# Designing a minibinder against Glr3388

The target is the Glr3388 protein from Gloeobacterales.

Target sequence: MVTMKRRALAGALAAAVAGWPVTASTGKPQLLEFWASWCGVCRAMEPTMAALKERWGKQVDIRIVDVDEPENAALVRRYKIFGTATFVLLDGRGKEAYRGSGQIPQTVFESEFKKVL

Starting binder sequence: DELDVTDEELRDLLRLIENFDPNRNGEQVMMRIEFVIHTLLRKYRKDGATPDLKRKVRRLYRGLRRLVRRYPDDKDVRDVYDLIRELYRLVNQ

This is the structural model for those sequences.
């Protein structure tokens, strides 16, 4: 009986490796930019996104999601994207932690990054 | 798998256009209009001027025509109207 309970705890540790709670992040936070080549606001945001990638790219996975690419349609639907220049921050467990659209100051992104790191 | 504009999504956008207020969510409404127009244009390039596409383009064209009449000096409103007007001509020959 005692040996079985200890094996159950070991099994829980193995499961915890695959799906740790938020306090023990198992992956990098991810910032998704829903983008298109025709998006003027997206072009205006290029310097901000470049600065974020340079400063935070090792800690946060910053990804451009081109809404015109067919392979991205499922992501656009999943996150209910209804316009370009929409930014979705996912924590290390893949849960949405922040969403914004339009021209967002760099400091706003940096504050939100600190909350999920 | 590809993006589409459902009748519900178009109806919701037309409601936002009818209730448009540049002092509230004007930028977000303009970005949504642009997104929908480009989605319809992509469908046109792929599938041509289907009856469903013609109907949706006409509804958006009429909605934006009313909007530009309310805000004739708004550059963003004029730009999206010019874009939908061109698509409207394309789908009707």
């Amino acid at each position: 009986m005692v040996t079985m309970k200890r094996r159950a705890l070991a099994g829980a540790l193995a499961a915890a490796v695959a799906g740790w709670p938020v306090t023990a992040s198992t992956g990098k936070p991810q910032l998704l930019e829903f983008w298109a080549s025709w998006c003027g606001v997206c072009r205006a945001m290029e310097p901000t996104m470049a600065a974020l990638k340079e400063r935070w790219g090792k800690q946060v996975d910053i990804r451009i999601v081109d809404v015109d690419e067919p392979e991205n349609a499922a992501l656009v639907r999943r996150y209910k994207i209804f316009g370009t220049a929409t930014f979705v921050l996912l924590d290390g467990r893949g849960k949405e932690a922040y969403r914004g659209s339009g021209q967002i100051p760099q400091t706003v992104f940096e504050s939100e990054f600190k909350k999920v790191l | 798998d590809e993006l589409d504009v459902t009748d519900e999504e178009l109806r919701d956008l037309l409601r936002l256009i009818e209730n448009f207020d540049p002092n509230r969510n004007g930028e977000q409404v303009m970005m949504r209009i642009e997104f929908v127009i480009h989605t319809l244009l992509r469908k046109y390039r792929k599938d041509g001027a289907t009856p469903d596409l013609k109907r949706k383009v006409r509804r958006l064209y009429r909605g934006l025509r009313r909007l530009v009449r309310r805000y004739p000096d708004d550059k963003d409103v004029r730009d999206v109207y010019d874009l939908i007007r061109e698509l409207y001509r394309l789908v009707n020959q």

All structures and binding outcomes here are computational predictions, and none has been measured.

## Helix 2 and the binder's N-terminal region

In the mutant with D to H at position 47, predicted recognition of the target is better than in the starting design. The position lies in the binder's helix 2, and neither aspartate nor histidine keeps up a contact with the target there. The mutation removes a negative charge, but the contacts do not explain the gain. This mutant becomes the reference, the best design so far, on which further mutants are built and against which they are compared.

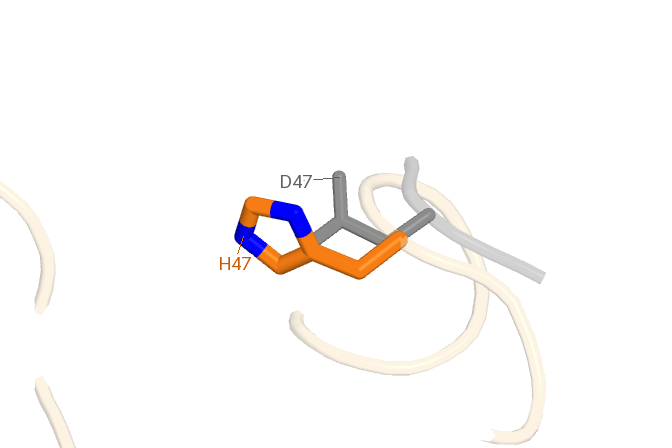
D to H at binder position 47, with the old side chain gray and the new one orange; target residues, blue in close-ups, are too distant to appear here. Throughout, dashed lines are the polar contacts of just the one model drawn; some don't hold up in repeat predictions, and the text doesn't count them.

Combining E to D at position 9 with K to R at position 43 appears to have little effect on predicted binding. Binder E9, in helix 1, rests against target F82, while aspartate, with the same charge and one carbon less, only grazes that ring. Position 43, in helix 2, stays positive and has no lasting target contact in either form. The result suggests that close packing from position 9 is not essential. Neither mutation is kept.

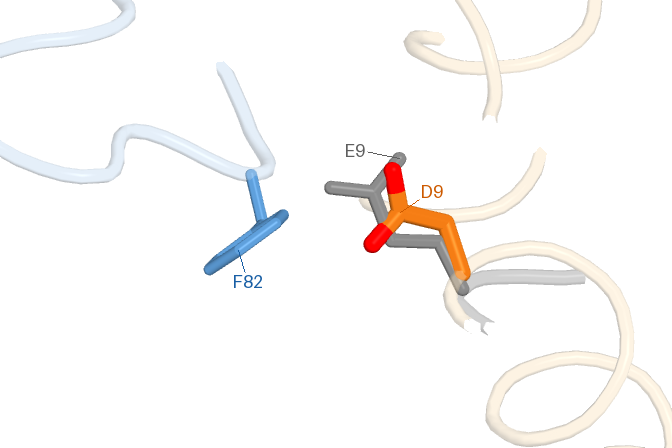
E to D at binder position 9, beside target F82.

For D to N at position 1 together with E to H at position 34, the computed verdict is strongly destabilizing for binding. In the reference, D1 in the binder's N-terminal loop brushes target P70, A73, A74 and R77, and asparagine retains only the light touch on P70 and A73. In helix 2, histidine at position 34 lies against target W38, as glutamate does. Each mutation removes a negative charge at the interface, so the cost may be electrostatic, but it cannot be assigned to either one. Both are dropped.

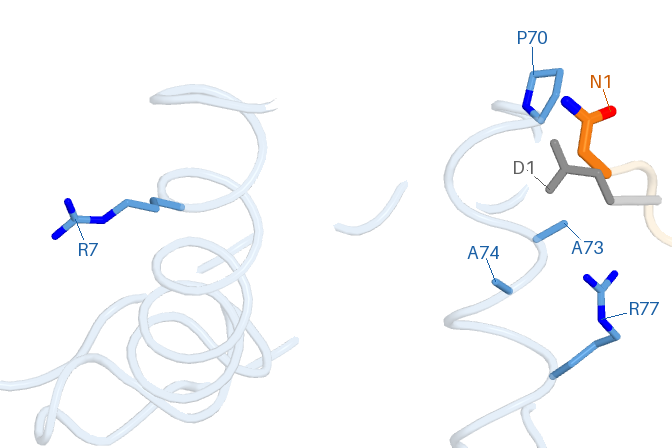
D to N at binder position 1, with target R7, P70, A73, A74 and R77.

## The helix 2 face against target W38, D68 and F82

With D to F at position 1, F to W at position 35 and R to V at position 42, the predicted affinity for the target falls sharply. Binder F35 sits at the center of the helix 2 contact face, among target W38, V67, F82 and G83, a largely nonpolar site that suits a phenyl ring. Binder R42 forms a salt bridge with target D68, which valine cannot make, and the mutation of D1 removes a charge near target R77. The mutant cannot be placed reliably on the target, so its new contacts are unknown. The reference stands.

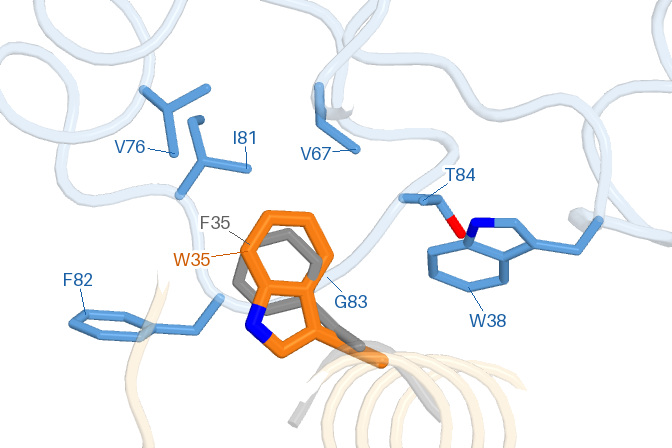
F to W at binder position 35, among target residues including W38, V67, F82 and G83.

It seems that E to V at position 34 and R to F at position 42, placed together in the reference, are highly unfavorable to predicted binding. In the reference, binder E34 leans on target W38 and binder R42 pairs with target D68. No trustworthy bound arrangement emerges for the mutant. Valine may be too short to cover the tryptophan, and phenylalanine offers the aspartate no opposite charge, though the two effects are not separated. The pair is discarded.

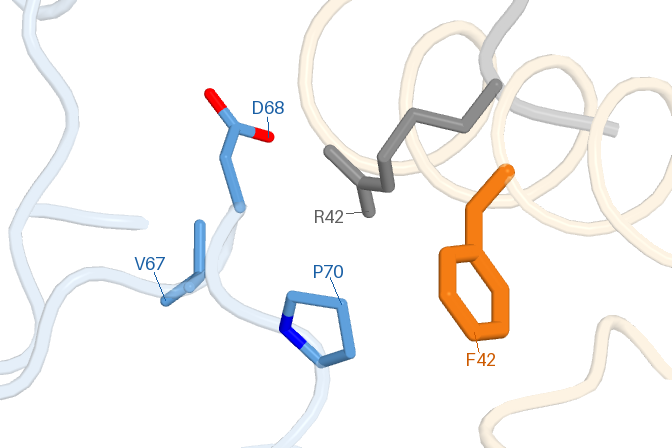
R to F at binder position 42, with target V67, D68 and P70.

The modelled interaction of the mutant with R to L at position 32 loses a great deal of strength against the reference. Binder R32, in helix 2, lies against target F82, and this mutation alone leaves the binder without a well-defined placement. Arginine can lay both its long aliphatic stem and its flat, charged tip against an aromatic ring. Leucine has neither the reach nor the charge, which may be why being nonpolar is not enough here. R32 stays.

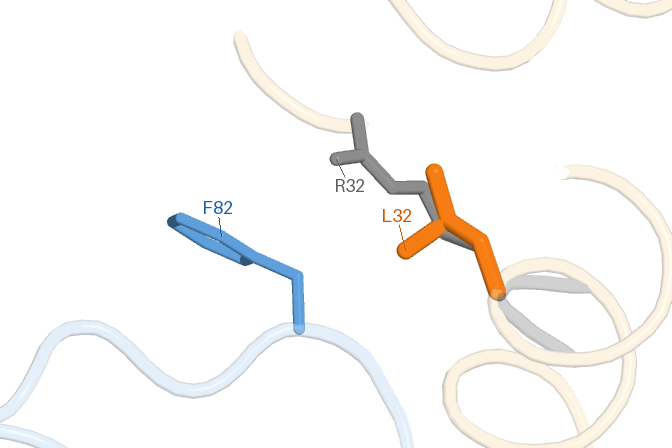
R to L at binder position 32 beside target F82, with the mutant overlaid on the earlier design's pose.

## Along helix 2 and out to a binder loop

In the mutant with Y to F at position 44, predicted recognition of the target is about equal to that of the reference. The mutation takes a hydroxyl off an aromatic ring in helix 2. Neither ring engages the target consistently, which fits the neutral result, and the reference keeps Y44.

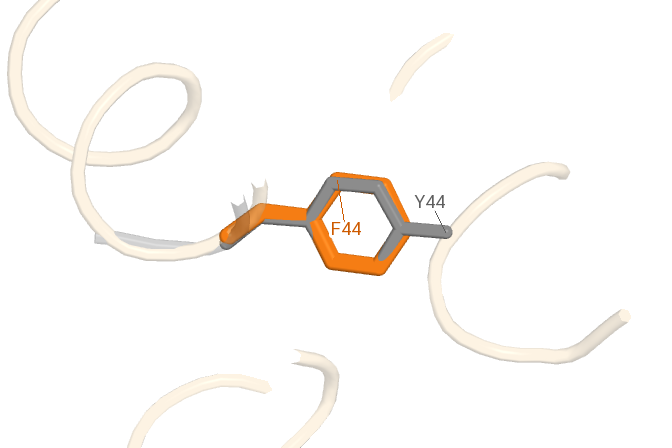
Y to F at binder position 44, with no target residue near enough to show.

Pairing R to F at position 32 with F to W at position 35 appears to impair predicted binding severely. Binder F32 still meets target F82. The larger W35 keeps target V67, F82 and G83 and extends to V76, I81 and T84, but it gives up target W38, and binder E34 loses its packing on W38 as well. Wider contact may be a poor trade for the hold on that tryptophan, although the loss of R32 could also contribute. Neither mutation is carried forward.

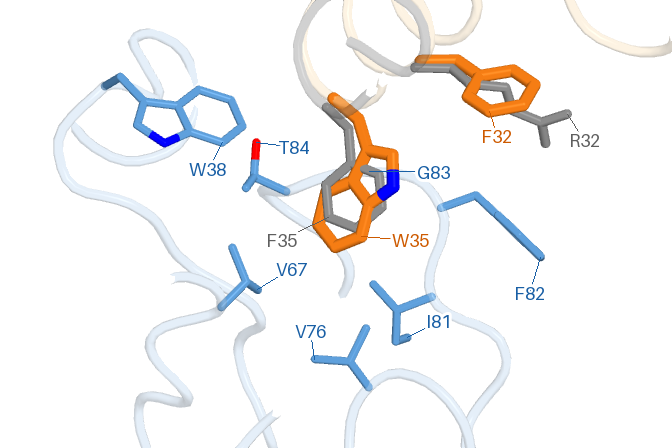
F to W at binder position 35 and R to F at position 32, with target residues including W38, V76, I81, F82 and T84.

For T to I at position 39 with Y to F at position 71, the computed verdict is stabilizing for binding. Position 39 is in helix 2 and position 71 is in a loop, and neither holds a target contact before or after. Elsewhere, binder R42 gains a hydrogen bond to the backbone of target D68. Both mutations remove a hydroxyl, and isoleucine, about one helical turn from both F35 and R42, may help settle that stretch of the helix. This is an inference, since neither mutation is tested alone. Both enter the reference.

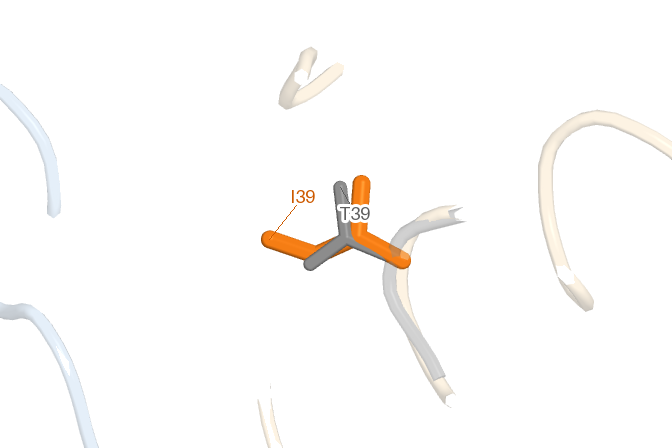
T to I at binder position 39, with no target residue within drawing range.

With D to N at position 73, the predicted affinity stays about where it was. This binder loop position has no persistent contact with the target, whether charged or neutral. The mutant does show a new backbone hydrogen bond between binder E2 and target R77, but an extra bond in a model need not bring an overall gain. The mutation is not adopted.

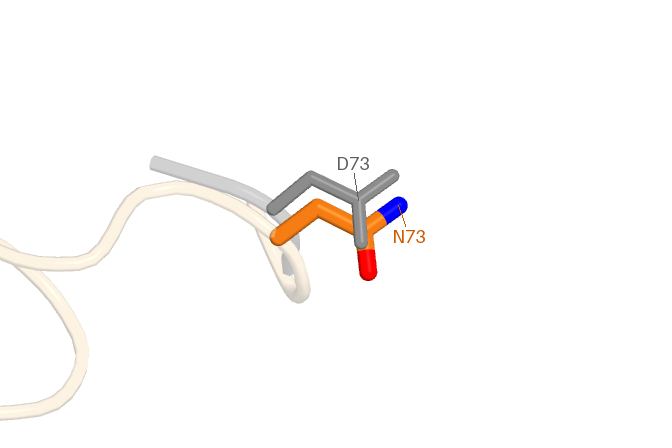
D to N at binder position 73, with no target residue close enough to draw.

## Around target W38

It seems that the combination of L to E at position 3, F to W at position 35 and H to V at position 38 is very unfavorable to modelled binding. In the reference, binder loop residue L3 covers target A73 and V76, while binder F35 and H38 both press on target W38. The mutant's position on the target is too uncertain to read contacts from. A charge facing a nonpolar patch and the replacement of both rings beside the tryptophan are each plausible costs. The reference is unchanged.

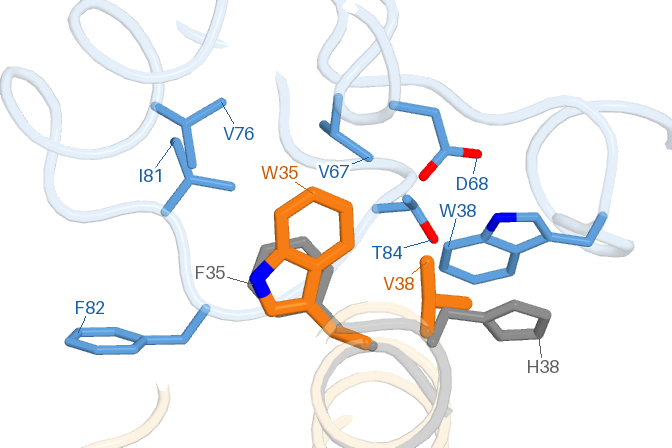
F to W at binder position 35 and H to V at position 38, overlaid on the earlier design's pose, with target residues including W38, V67, D68 and F82.

The predicted interaction of the mutant with Q to E at position 28 and H to F at position 38 is much weaker than that of the reference. Binder Q28, in helix 2, only skims target S101 in the reference, and binder H38 sits against target W38. The mutant yields no dependable model of the complex. Phenylalanine keeps an aromatic ring, so histidine's smaller size or polarity may matter, but the new charge at position 28 could equally be responsible. Both mutations are set aside.

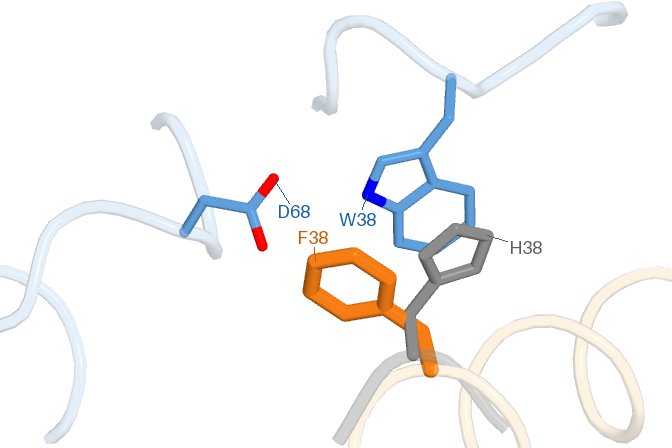
H to F at binder position 38, with target W38 and D68.

In the mutant with only F to W at position 35, predicted recognition of the target is far poorer than in the reference. Tryptophan again keeps target V67, F82 and G83, adds V76, I81 and T84, and loses W38. Here the mutation is isolated, so it is enough by itself to cause a large predicted loss, though that does not clear its partners in earlier mutants. The bulkier indole probably cannot sit as the phenyl ring does, reaching both target W38 and F82. F35 is retained.

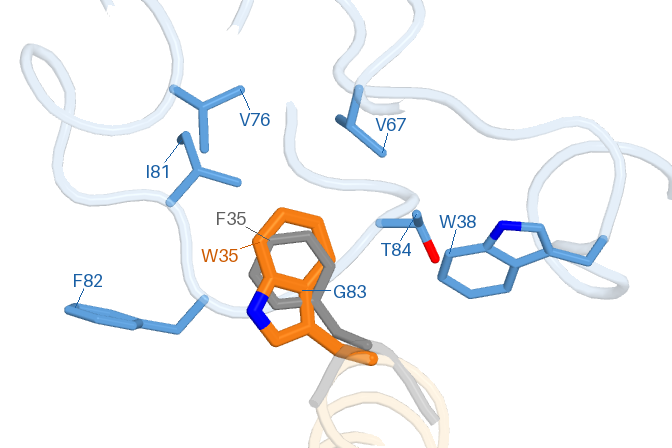
F to W at binder position 35, with target W38, V67, V76, I81, F82, G83 and T84.

## The edges of the interface and its aromatic center

Together, R to P at position 24, E to M at position 27 and V to T at position 36 appear to improve predicted binding. Binder position 24, in a loop, and position 36, in helix 2, make no sustained target contact in either form. Binder E27, early in helix 2, lightly touches target V41, G102 and Q103, whereas methionine brushes only G102. These contacts do not account for the gain. Proline may stiffen the loop, or an uncharged residue may be easier to accommodate at this edge. All three mutations pass into the reference.

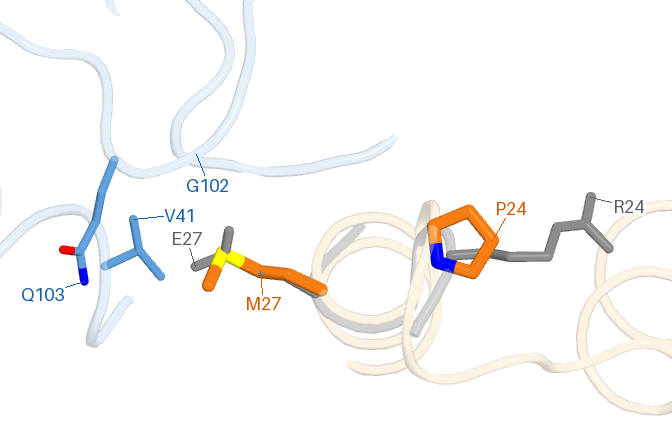
E to M at binder position 27 and R to P at position 24, with target V41, G102 and Q103.

For E to V at position 2 with F to Y at position 35, the computed verdict is destabilizing for binding. Binder E2 has glancing contacts with target A73 and R77; valine keeps only the one with R77, and neighboring binder D1 stops packing against A73. Tyrosine at position 35 preserves the contacts with target W38, V67, F82 and G83 but loses I81, which F35 reaches in the current reference. The hydroxyl may fit this nonpolar site poorly, or the N-terminal loop may be loosened. Neither mutation is kept.

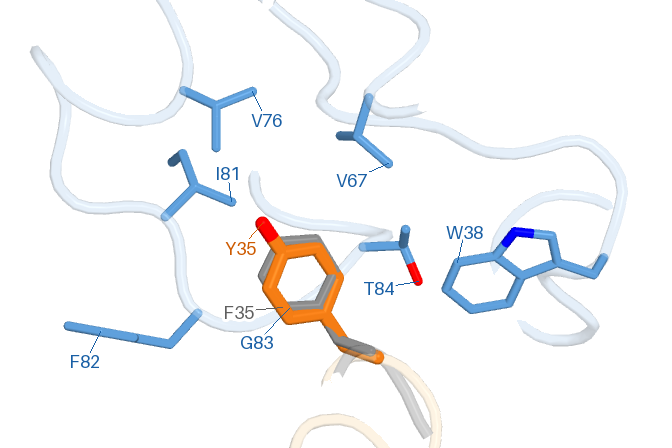
F to Y at binder position 35, with target residues including W38, V67, I81, F82 and G83.

With D to I at position 1, M to H at position 27 and H to V at position 38, the expected affinity drops steeply. In the reference, binder D1 rests on target A73 and forms a salt bridge with R77, binder M27 just reaches target G102, and binder H38 lies against target W38. No reliable binding mode is found for the mutant. Isoleucine cannot form the salt bridge and valine has no ring to offer the tryptophan, but the share of each mutation is unknown. The reference stays in place.

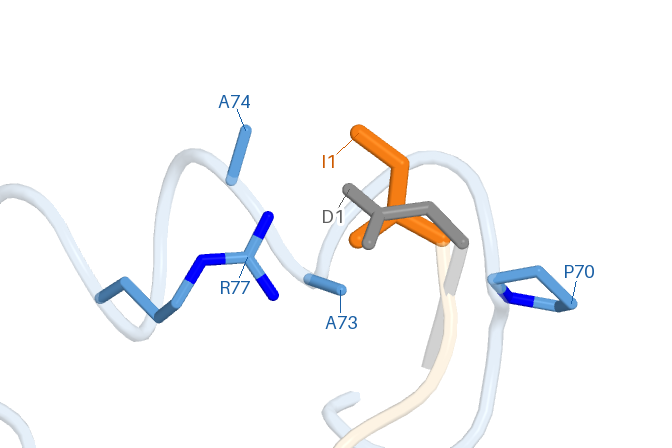
D to I at binder position 1, overlaid on the earlier design's pose, with target P70, A73, A74 and R77.

## The whole interface

The best design carries R to P at position 24, E to M at 27, V to T at 36, T to I at 39, D to H at 47 and Y to F at 71. It is predicted to bind far better than the starting design, and its interface is modelled with confidence.

Final binder sequence: DELDVTDEELRDLLRLIENFDPNPNGMQVMMRIEFTIHILLRKYRKHGATPDLKRKVRRLYRGLRRLVRRFPDDKDVRDVYDLIRELYRLVNQ

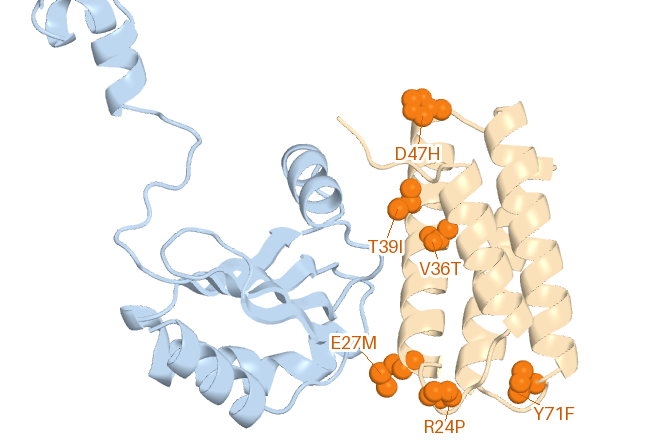
The whole final complex, with the target pale blue, the binder pale orange and the side chains that differ from the start as orange spheres.

The predictions favor a helix that engages both target W38 and F82, with phenylalanine at binder position 35 touching both rings as well as V67, I81 and G83. Binder E34 and H38 support the contact with W38, while a long, positive R32 and the more tolerant E9 meet F82. Nonpolar binder M31 covers target V41, A85 and G102, and binder L3 covers A73 and V76. Polar side chains hold the edges: binder D1 pairs with target R77, Q28 hydrogen bonds to target S101, and R42 hydrogen bonds to the backbone of target D68 while lying against D68 and P70.

The predictions most clearly disfavor tryptophan at position 35 and leucine at position 32, each tested alone. On the weaker evidence of combined mutations, they also disfavor tyrosine at 35 and the tested replacements of D1, L3, Q28, E34, H38 and R42. They favor keeping these contact residues and seeking gains at supporting positions that touch the target lightly or not at all.